# Reading a minibinder interface on a ChsH2 zinc ribbon protein

The surface this binder covers spans helices, loops and strands, with many aromatic side chains and several charged ones. It belongs to a ChsH2 rubredoxin-like zinc ribbon domain-containing protein from Acidiplasma.

Target sequence: MNEMEIYSIYKDYFANSMLPYIKCKNCDYSFYYPRNRCPQCGSDKIEIKKSSGTGEIYSYTVFNNSIWAIVSFPEGFRLYMNIDSAGEPDIGKKIKIKFIDGRPYGSC

Starting minibinder, 90 residues: NQKRLEKLAKEILKLIKKEPKSKKEVKKQMKEAEKIVKALRKIDKKFASILAEYLIGLSRANPFDWLMARENAITMVEQQLGQIEAQAQQ

Folding the sequences together gives this model.
Amino acid sequence: MNEMEIYSIYKDYFANSMLPYIKCKNCDYSFYYPRNRCPQCGSDKIEIKKSSGTGEIYSYTVFNNSIWAIVSFPEGFRLYMNIDSAGEPDIGKKIKIKFIDGRPYGSC
Amino acid sequence: NQKRLEKLAKEILKLIKKEPKSKKEVKKQMKEAEKIVKALRKIDKKFASILAEYLIGLSRANPFDWLMARENAITMVEQQLGQIEAQAQQ
């Protein structure tokens, strides 16, 4: 399975309002961005899994009323995403994953 | 500069909304995005810096990071274009 095929599977997860991630079966490392080999150990024994859909803001930038953040997930991976926040964003603030037009964003 | 900003925002949005179907298309989109962001930096340095970091910078080490980077960027660029267009009507 190559990275383009993993991406297609990710799109199916998004269409079902699920956030995917990848876990290495050899070293237990978790990552988000599609790879057909573990970035930590190089194993090709990887598994696409469903995230809990909750995380917390690790860092963020505000630009023209938009929030761009790095979000950390308890499964052990991070990703960049837009945040829709009712109040001020803050490092450590809990977020829930929501979907608009088949694209994930963080809500808090 | 308002018309050029609107044009460049539309160009980057159109580019990142097109789903790449191959590694070759991923690399082509990344190169086109770099050109657009370089042009944008001459007009709106903050917008260009955000895109350089969150869209292009994610993909430097591994071009396949572009797949998710572009997906994440679409909504934000749509919001920015909407704000640019609203300001042009004032």
């Amino acid at each position: 399975m190559n990275e383009m095929e993993i991406y297609s599977i990710y799109k199916d997860y998004f269409a079902n309002s699920m956030l995917p991630y990848i876990k290495c079966k050899n070293c237990d490392y978790s990552f988000y961005y599609p790879r057909n080999r573990c970035p930590q150990c190089g194993s090709d024994k990887i598994e696409i899994k469903k995230s809990s859909g909750t995380g917390e803001i690790y860092s963020y930038t505000v630009f023209n009323n938009s929030i761009w953040a790095i979000v950390s997930f308890p499964e052990g991976f991070r990703l960049y995403m837009n945040i829709d926040s009712a109040g001020e964003p803050d490092i450590g603030k809990k977020i829930k994953i929501k979907f608009i037009d088949g694209r994930p964003y963080g809500s808090c | 500069n308002q018309k050029r900003l609107e044009k460049l925002a539309k160009e980057i949005l159109k580019l990142i909304k097109k789903e790449p179907k191959s590694k070759k298309e991923v690399k082509k989109q990344m190169k086109e995005a770099e050109k657009i962001v370089k042009a944008l930096r001459k007009i709106d340095k903050k917008f260009a810096s955000i895109l350089a970091e969150y869209l292009i910078g994610l993909s430097r080490a591994n071009p396949f990071d572009w797949l998710m980077a572009r997906e994440n960027a679409i909504t934000m660029v749509e919001q920015q274009l909407g704000q640019i267009e609203a300001q042009a009507q004032q």

All structures and binding effects here are computed by a model, with none measured at the bench. Each round makes one substitution in the reference, the best binder so far, which is initially the starting design.

## Round 1: E71H

Binder E71, in helix 4, hydrogen-bonds to target Y7 and forms salt bridges with K11 and R103. What does histidine do here?

Prediction: Computed binding goes down sharply. H71 lies against target F14, R103 and P104, and the binder shifts. Losing the charge pairs and hydrogen bond is the likely cause.

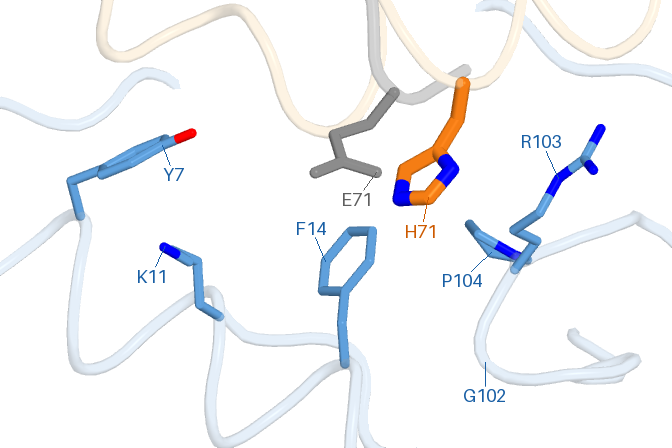
E71H, with the old side chain gray, the new one orange, and target residues including Y7, K11 and R103 blue. These views use one predicted model apiece and draw its polar contacts as dashes; the text follows the consensus of the predictions, so the two can differ.

## Round 2: P20F

Binder loop residue P20 only grazes target M4 and Y7. How does phenylalanine fare?

Prediction: It is predicted to bind far worse, and the model cannot place the binder reliably. The loop may need proline's rigidity or lack room for a large ring.

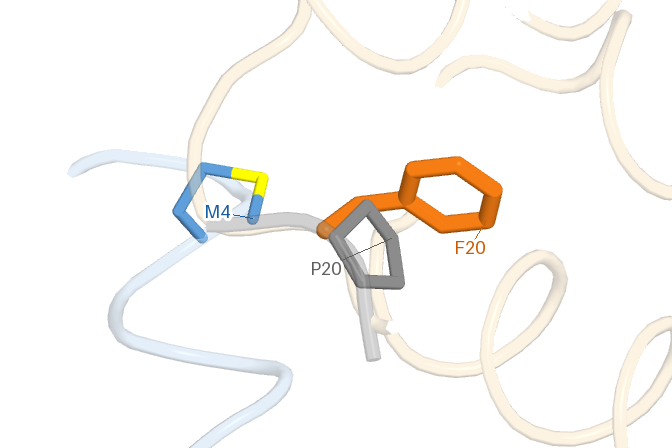
P20F overlaid on the reference pose, near target M4.

## Round 3: L58M

Binder L58, in helix 3, rests against target Y80. What follows from methionine?

Prediction: Predicted affinity is much lower, with no dependable bound arrangement. Both residues are hydrophobic, so leucine's branched shape may be what matters.

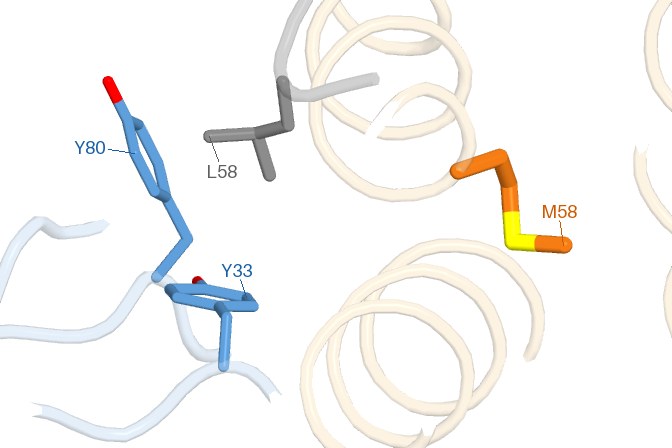
L58M overlaid on the reference pose, with target Y33 and Y80.

## Round 4: R70Y

Binder R70, in helix 4, hydrogen-bonds to target Y7. How does tyrosine compare?

Prediction: It underperforms badly in silico, and its placement is uncertain. A stiff ring perhaps cannot reproduce arginine's flexible reach toward target Y7.

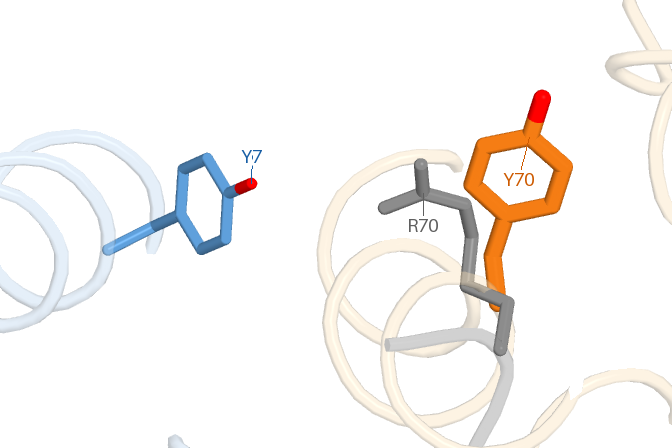
R70Y beside target Y7.

## Round 5: M68I

Binder M68, in helix 4, nestles among target Y7, Y10, F14, Y32, Y33 and P34. What does isoleucine change?

Prediction: Computed binding holds about level, and the reference stays. I68 keeps those target neighbours except F14, suggesting that this aromatic pocket accepts another hydrophobic residue of similar size.

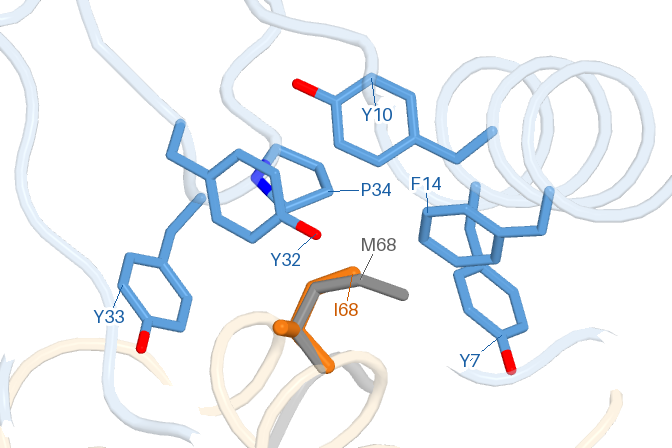
M68I among target Y7, Y10, F14, Y32, Y33 and P34.

## Round 6: I16L

Binder I16, in helix 1, makes no lasting contact with the target. What is the effect of leucine?

Prediction: The variant is expected to be a stronger binder and becomes the reference. L16 makes no lasting contact either, so the interface does not explain the gain. Leucine may suit the binder's own helix or core better.

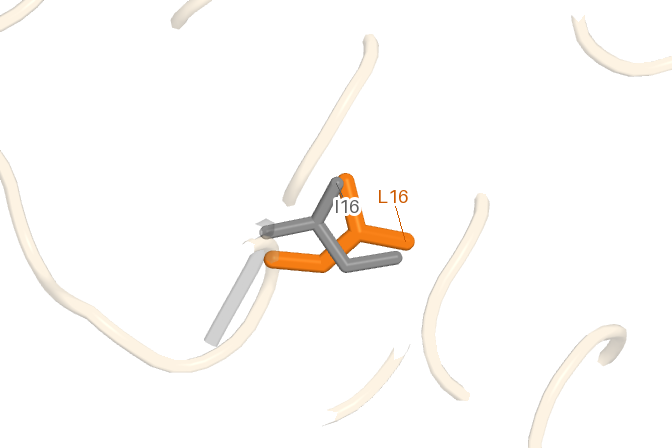
I16L, with no target residue close enough to show.

## Round 7: M76L

Binder M76, in helix 4, touches target W68 and N82. How does leucine do?

Prediction: Predicted affinity is about the same, so M76 stays. L76 loses target N82 but still meets W68, which may be the more useful contact.

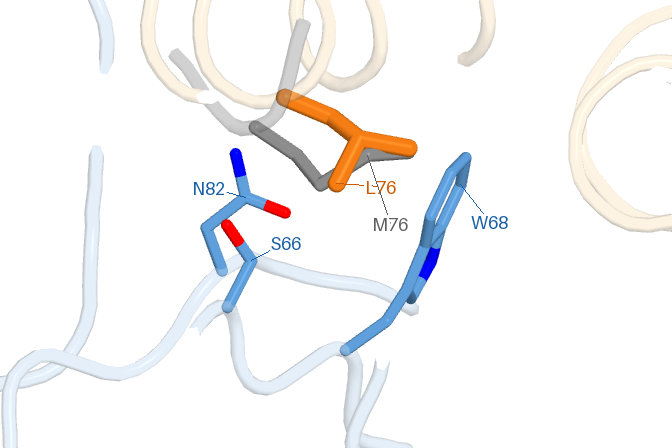
M76L with target S66, W68 and N82.

## Round 8: P20W

Binder P20 sits in its loop at the fringe of target M4 and Y7. What happens with tryptophan?

Prediction: Computed binding goes down steeply, and no convincing complex emerges. As with phenylalanine, added bulk or the loss of proline may distort the loop.

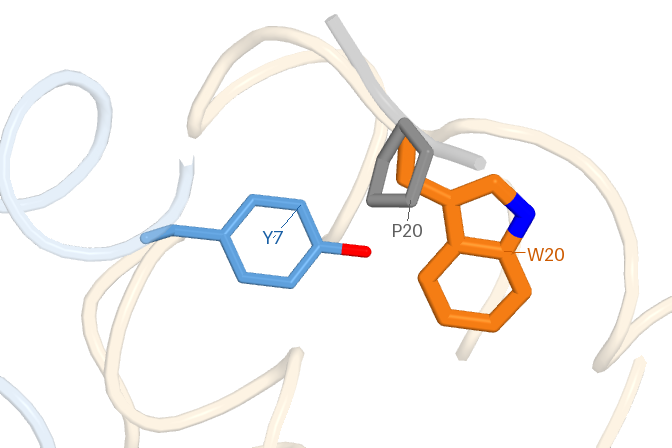
P20W overlaid on the reference pose, near target Y7.

## Round 9: I50F

Binder I50, in helix 3, leans on target F63. How does phenylalanine compare?

Prediction: It outperforms the reference in silico and is carried forward alongside I16L. F50 reaches both F63 and W68 on the target's strands, and binder N72 and T75 now also meet target W68. Fuller packing around these rings probably outweighs the contacts lost elsewhere.

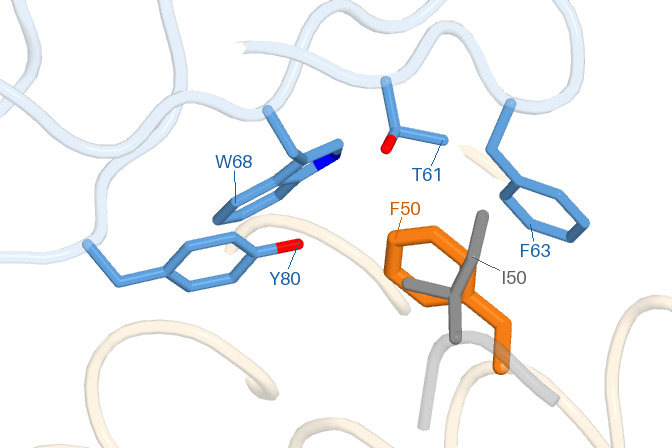
I50F with target T61, F63, W68 and Y80.

## Round 10: N72L

Binder N72, in helix 4, touches target W68 and hydrogen-bonds to the backbone of target Y80. What does leucine do?

Prediction: It is predicted to bind worse. L72 contacts target W68, Y80 and M81, but its side chain cannot hydrogen-bond. The extra packing apparently does not repay leaving that backbone without its partner.

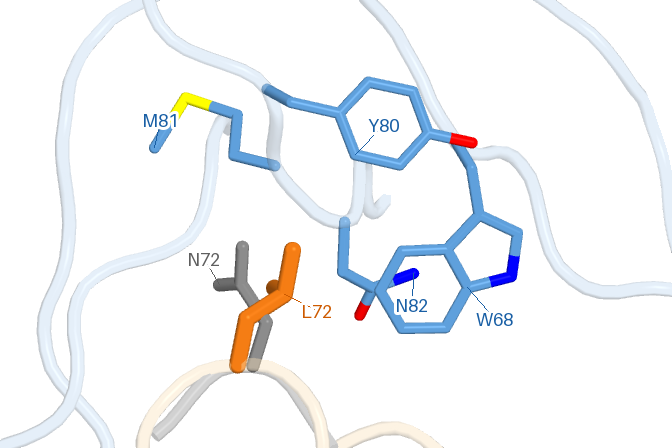
N72L with target W68, Y80, M81 and N82.

## Round 11: D65K

Binder D65, in helix 4, forms a salt bridge with target R35. What follows from lysine?

Prediction: Predicted affinity is lower. K65 rests on target Y33, the bridge disappears, and binder N62 also loses touch with target R35. That arginine likely prefers a negative neighbour.

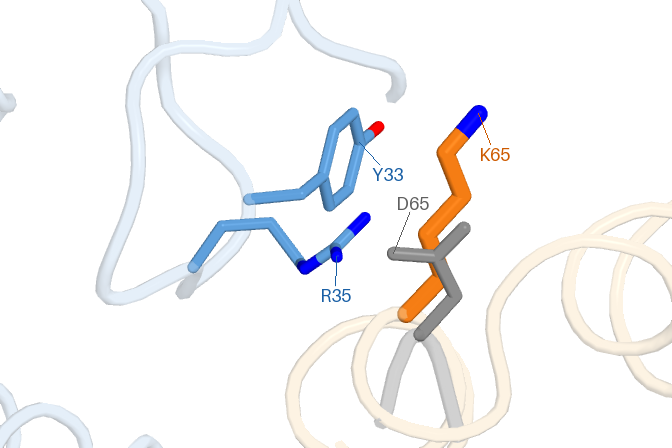
D65K with target Y33 and R35.

## Round 12: M68R

Binder M68 occupies the pocket lined by target Y7, Y10, F14, Y32 and Y33. How does arginine fare?

Prediction: The variant is expected to be a much weaker binder. R68 retains only target Y32 and Y33. Since isoleucine is tolerated, the likely problem is placing a charge in a hydrophobic pocket.

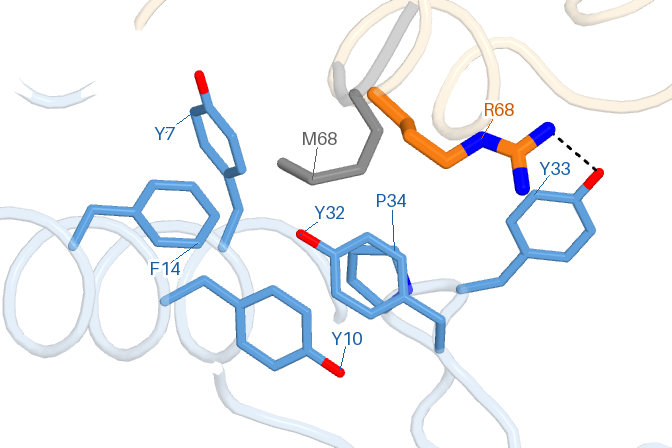
M68R with target Y7, Y10, F14, Y32, Y33 and P34.

## Round 13: D65W

Binder D65 pairs with R35 in a target loop. What does tryptophan change?

Prediction: It underperforms by a wide margin in silico. W65 lies against target Y33 with no salt bridge. As with lysine, touching that ring seems a poor exchange for the charge pair, and bulk may add to the cost.

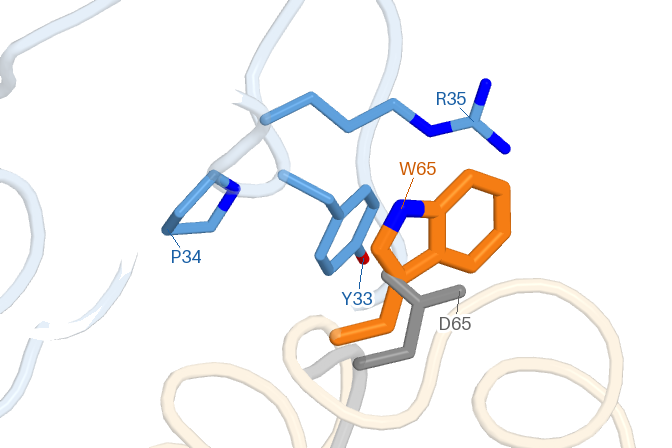
D65W with target Y33, P34 and R35.

## Round 14: L67P

Binder L67, in helix 4, sits against target M4 and Y7. What is the effect of proline?

Prediction: It is predicted to bind far worse, with no trustworthy placement. Proline lacks the backbone hydrogen that helices rely on, so it probably disrupts the main binding helix.

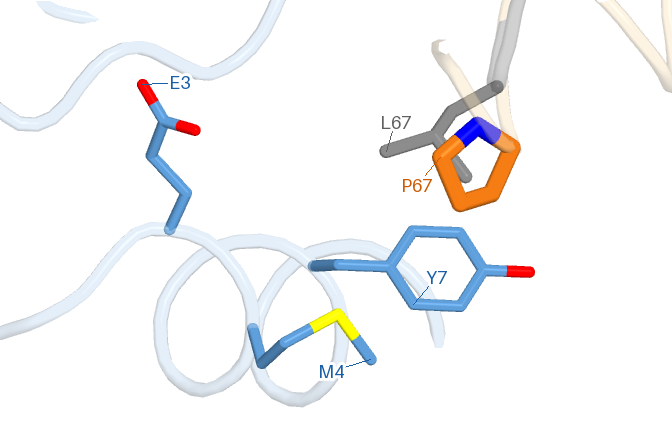
L67P with target E3, M4 and Y7.

## Round 15: E19D

Binder loop residue E19 touches target Y7. How does aspartate do?

Prediction: Computed binding is essentially unchanged, and E19 stays. D19 forms a salt bridge with target K11, while binder E71 and E78 lose contacts with target R103. The changes may cancel out.

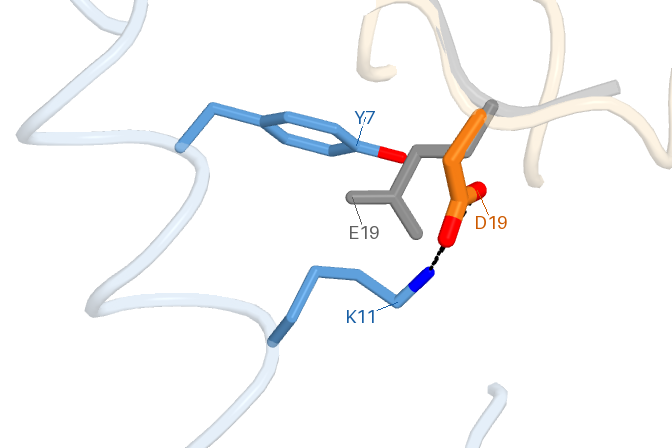
E19D with target Y7 and K11.

## Round 16: K23M

Binder K23, in helix 2, just brushes target M4. What happens with methionine?

Prediction: Predicted affinity is lower. M23 remains just as peripheral, but binder F64 loses target M4 and binder N62 loses target R35, suggesting an indirect effect.

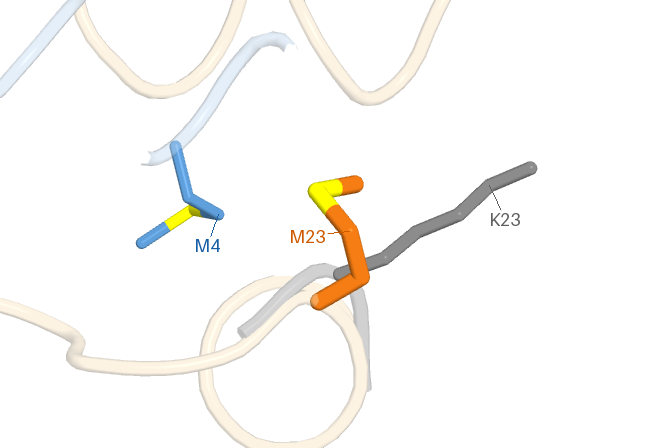
K23M near target M4.

## Round 17: F64L

Binder F64, in helix 4, covers target E3 and M4. How does leucine compare?

Prediction: The variant is expected to be a weaker binder. L64 touches only target E3, probably because the smaller side chain cannot also reach the hydrophobic M4.

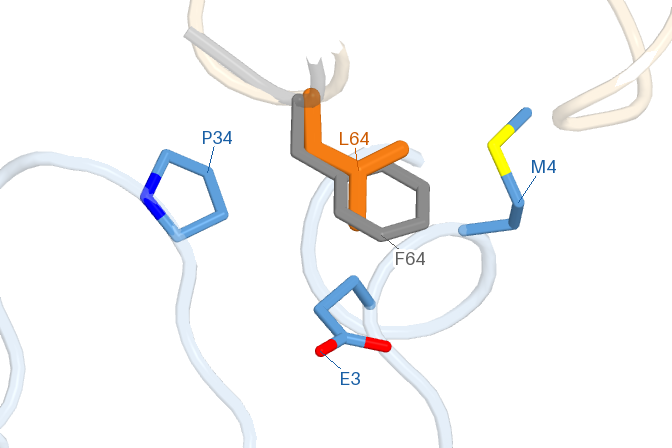
F64L with target E3, M4 and P34.

## Round 18: E78K

Binder E78, in helix 4, forms a salt bridge with target R103 and lies near the negative target D101. What does lysine do?

Prediction: It performs about equally in silico, so E78 stays. K78 pairs with target D101 but sits near the positive R103. Either charge meets one attraction and one repulsion, which plausibly explains the tie.

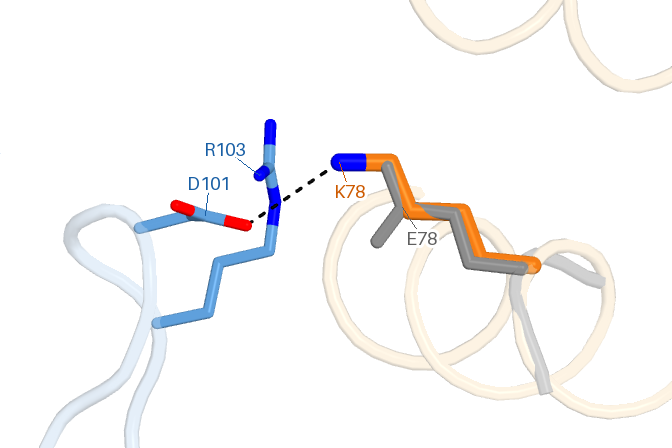
E78K with target D101 and R103.

## Round 19: Y54T

Binder Y54, in helix 3, lies against target Y80. What follows from threonine?

Prediction: It is predicted to bind about as well, and the reference stands. T54 has no persistent target contact, so the ring's contact appears dispensable, at least with binder F50 present.

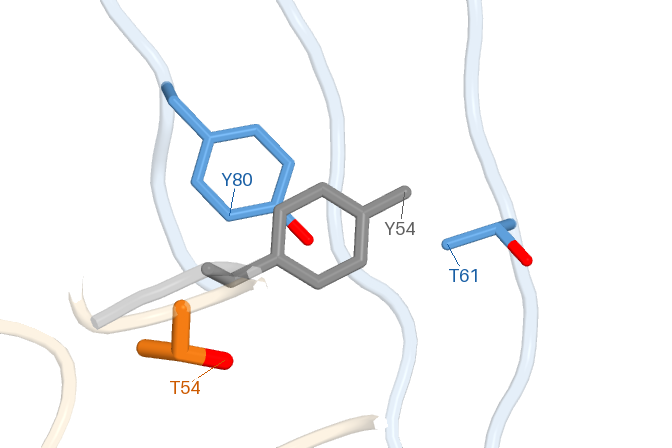
Y54T with target T61 and Y80.

## What this target wants from a binder

The best design carries I16L and I50F. It is predicted to bind far better than the start, with a confidently modelled interface.

Final sequence: NQKRLEKLAKEILKLLKKEPKSKKEVKKQMKEAEKIVKALRKIDKKFASFLAEYLIGLSRANPFDWLMARENAITMVEQQLGQIEAQAQQ

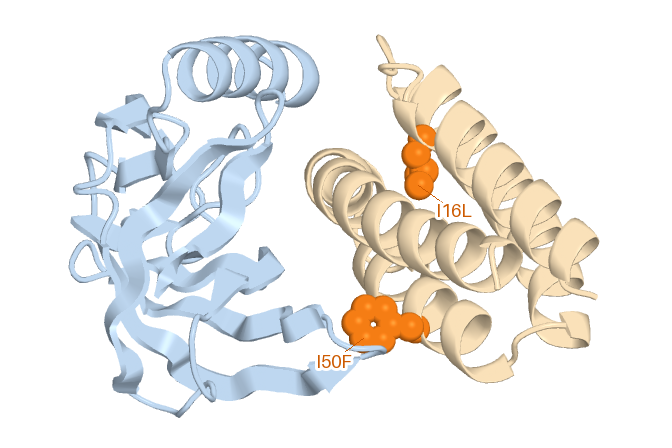
The whole final complex, with the target pale blue, the binder pale orange and the substituted side chains as orange spheres.

The predictions favor an intact helix 4 that combines hydrophobic packing with specific polar partners. Binder position 68 suits methionine or isoleucine in the target's aromatic pocket, and position 64 prefers phenylalanine to leucine over target M4. Binder D65 pairs with target R35, binder E71 with target K11 and Y7, binder R70 with target Y7, and binder N72 with the backbone of target Y80.

Elsewhere on the binder, they favor phenylalanine at 50 against target F63 and W68, leucine at 16 and 58, and lysine at 23. Binder positions 19, 54, 76 and 78 each tolerate the one alternative tried.

The predictions argue against large aromatics in place of binder P20, proline at 67, arginine at 68, and trading the polar contacts at 65, 71 or 72 for extra packing.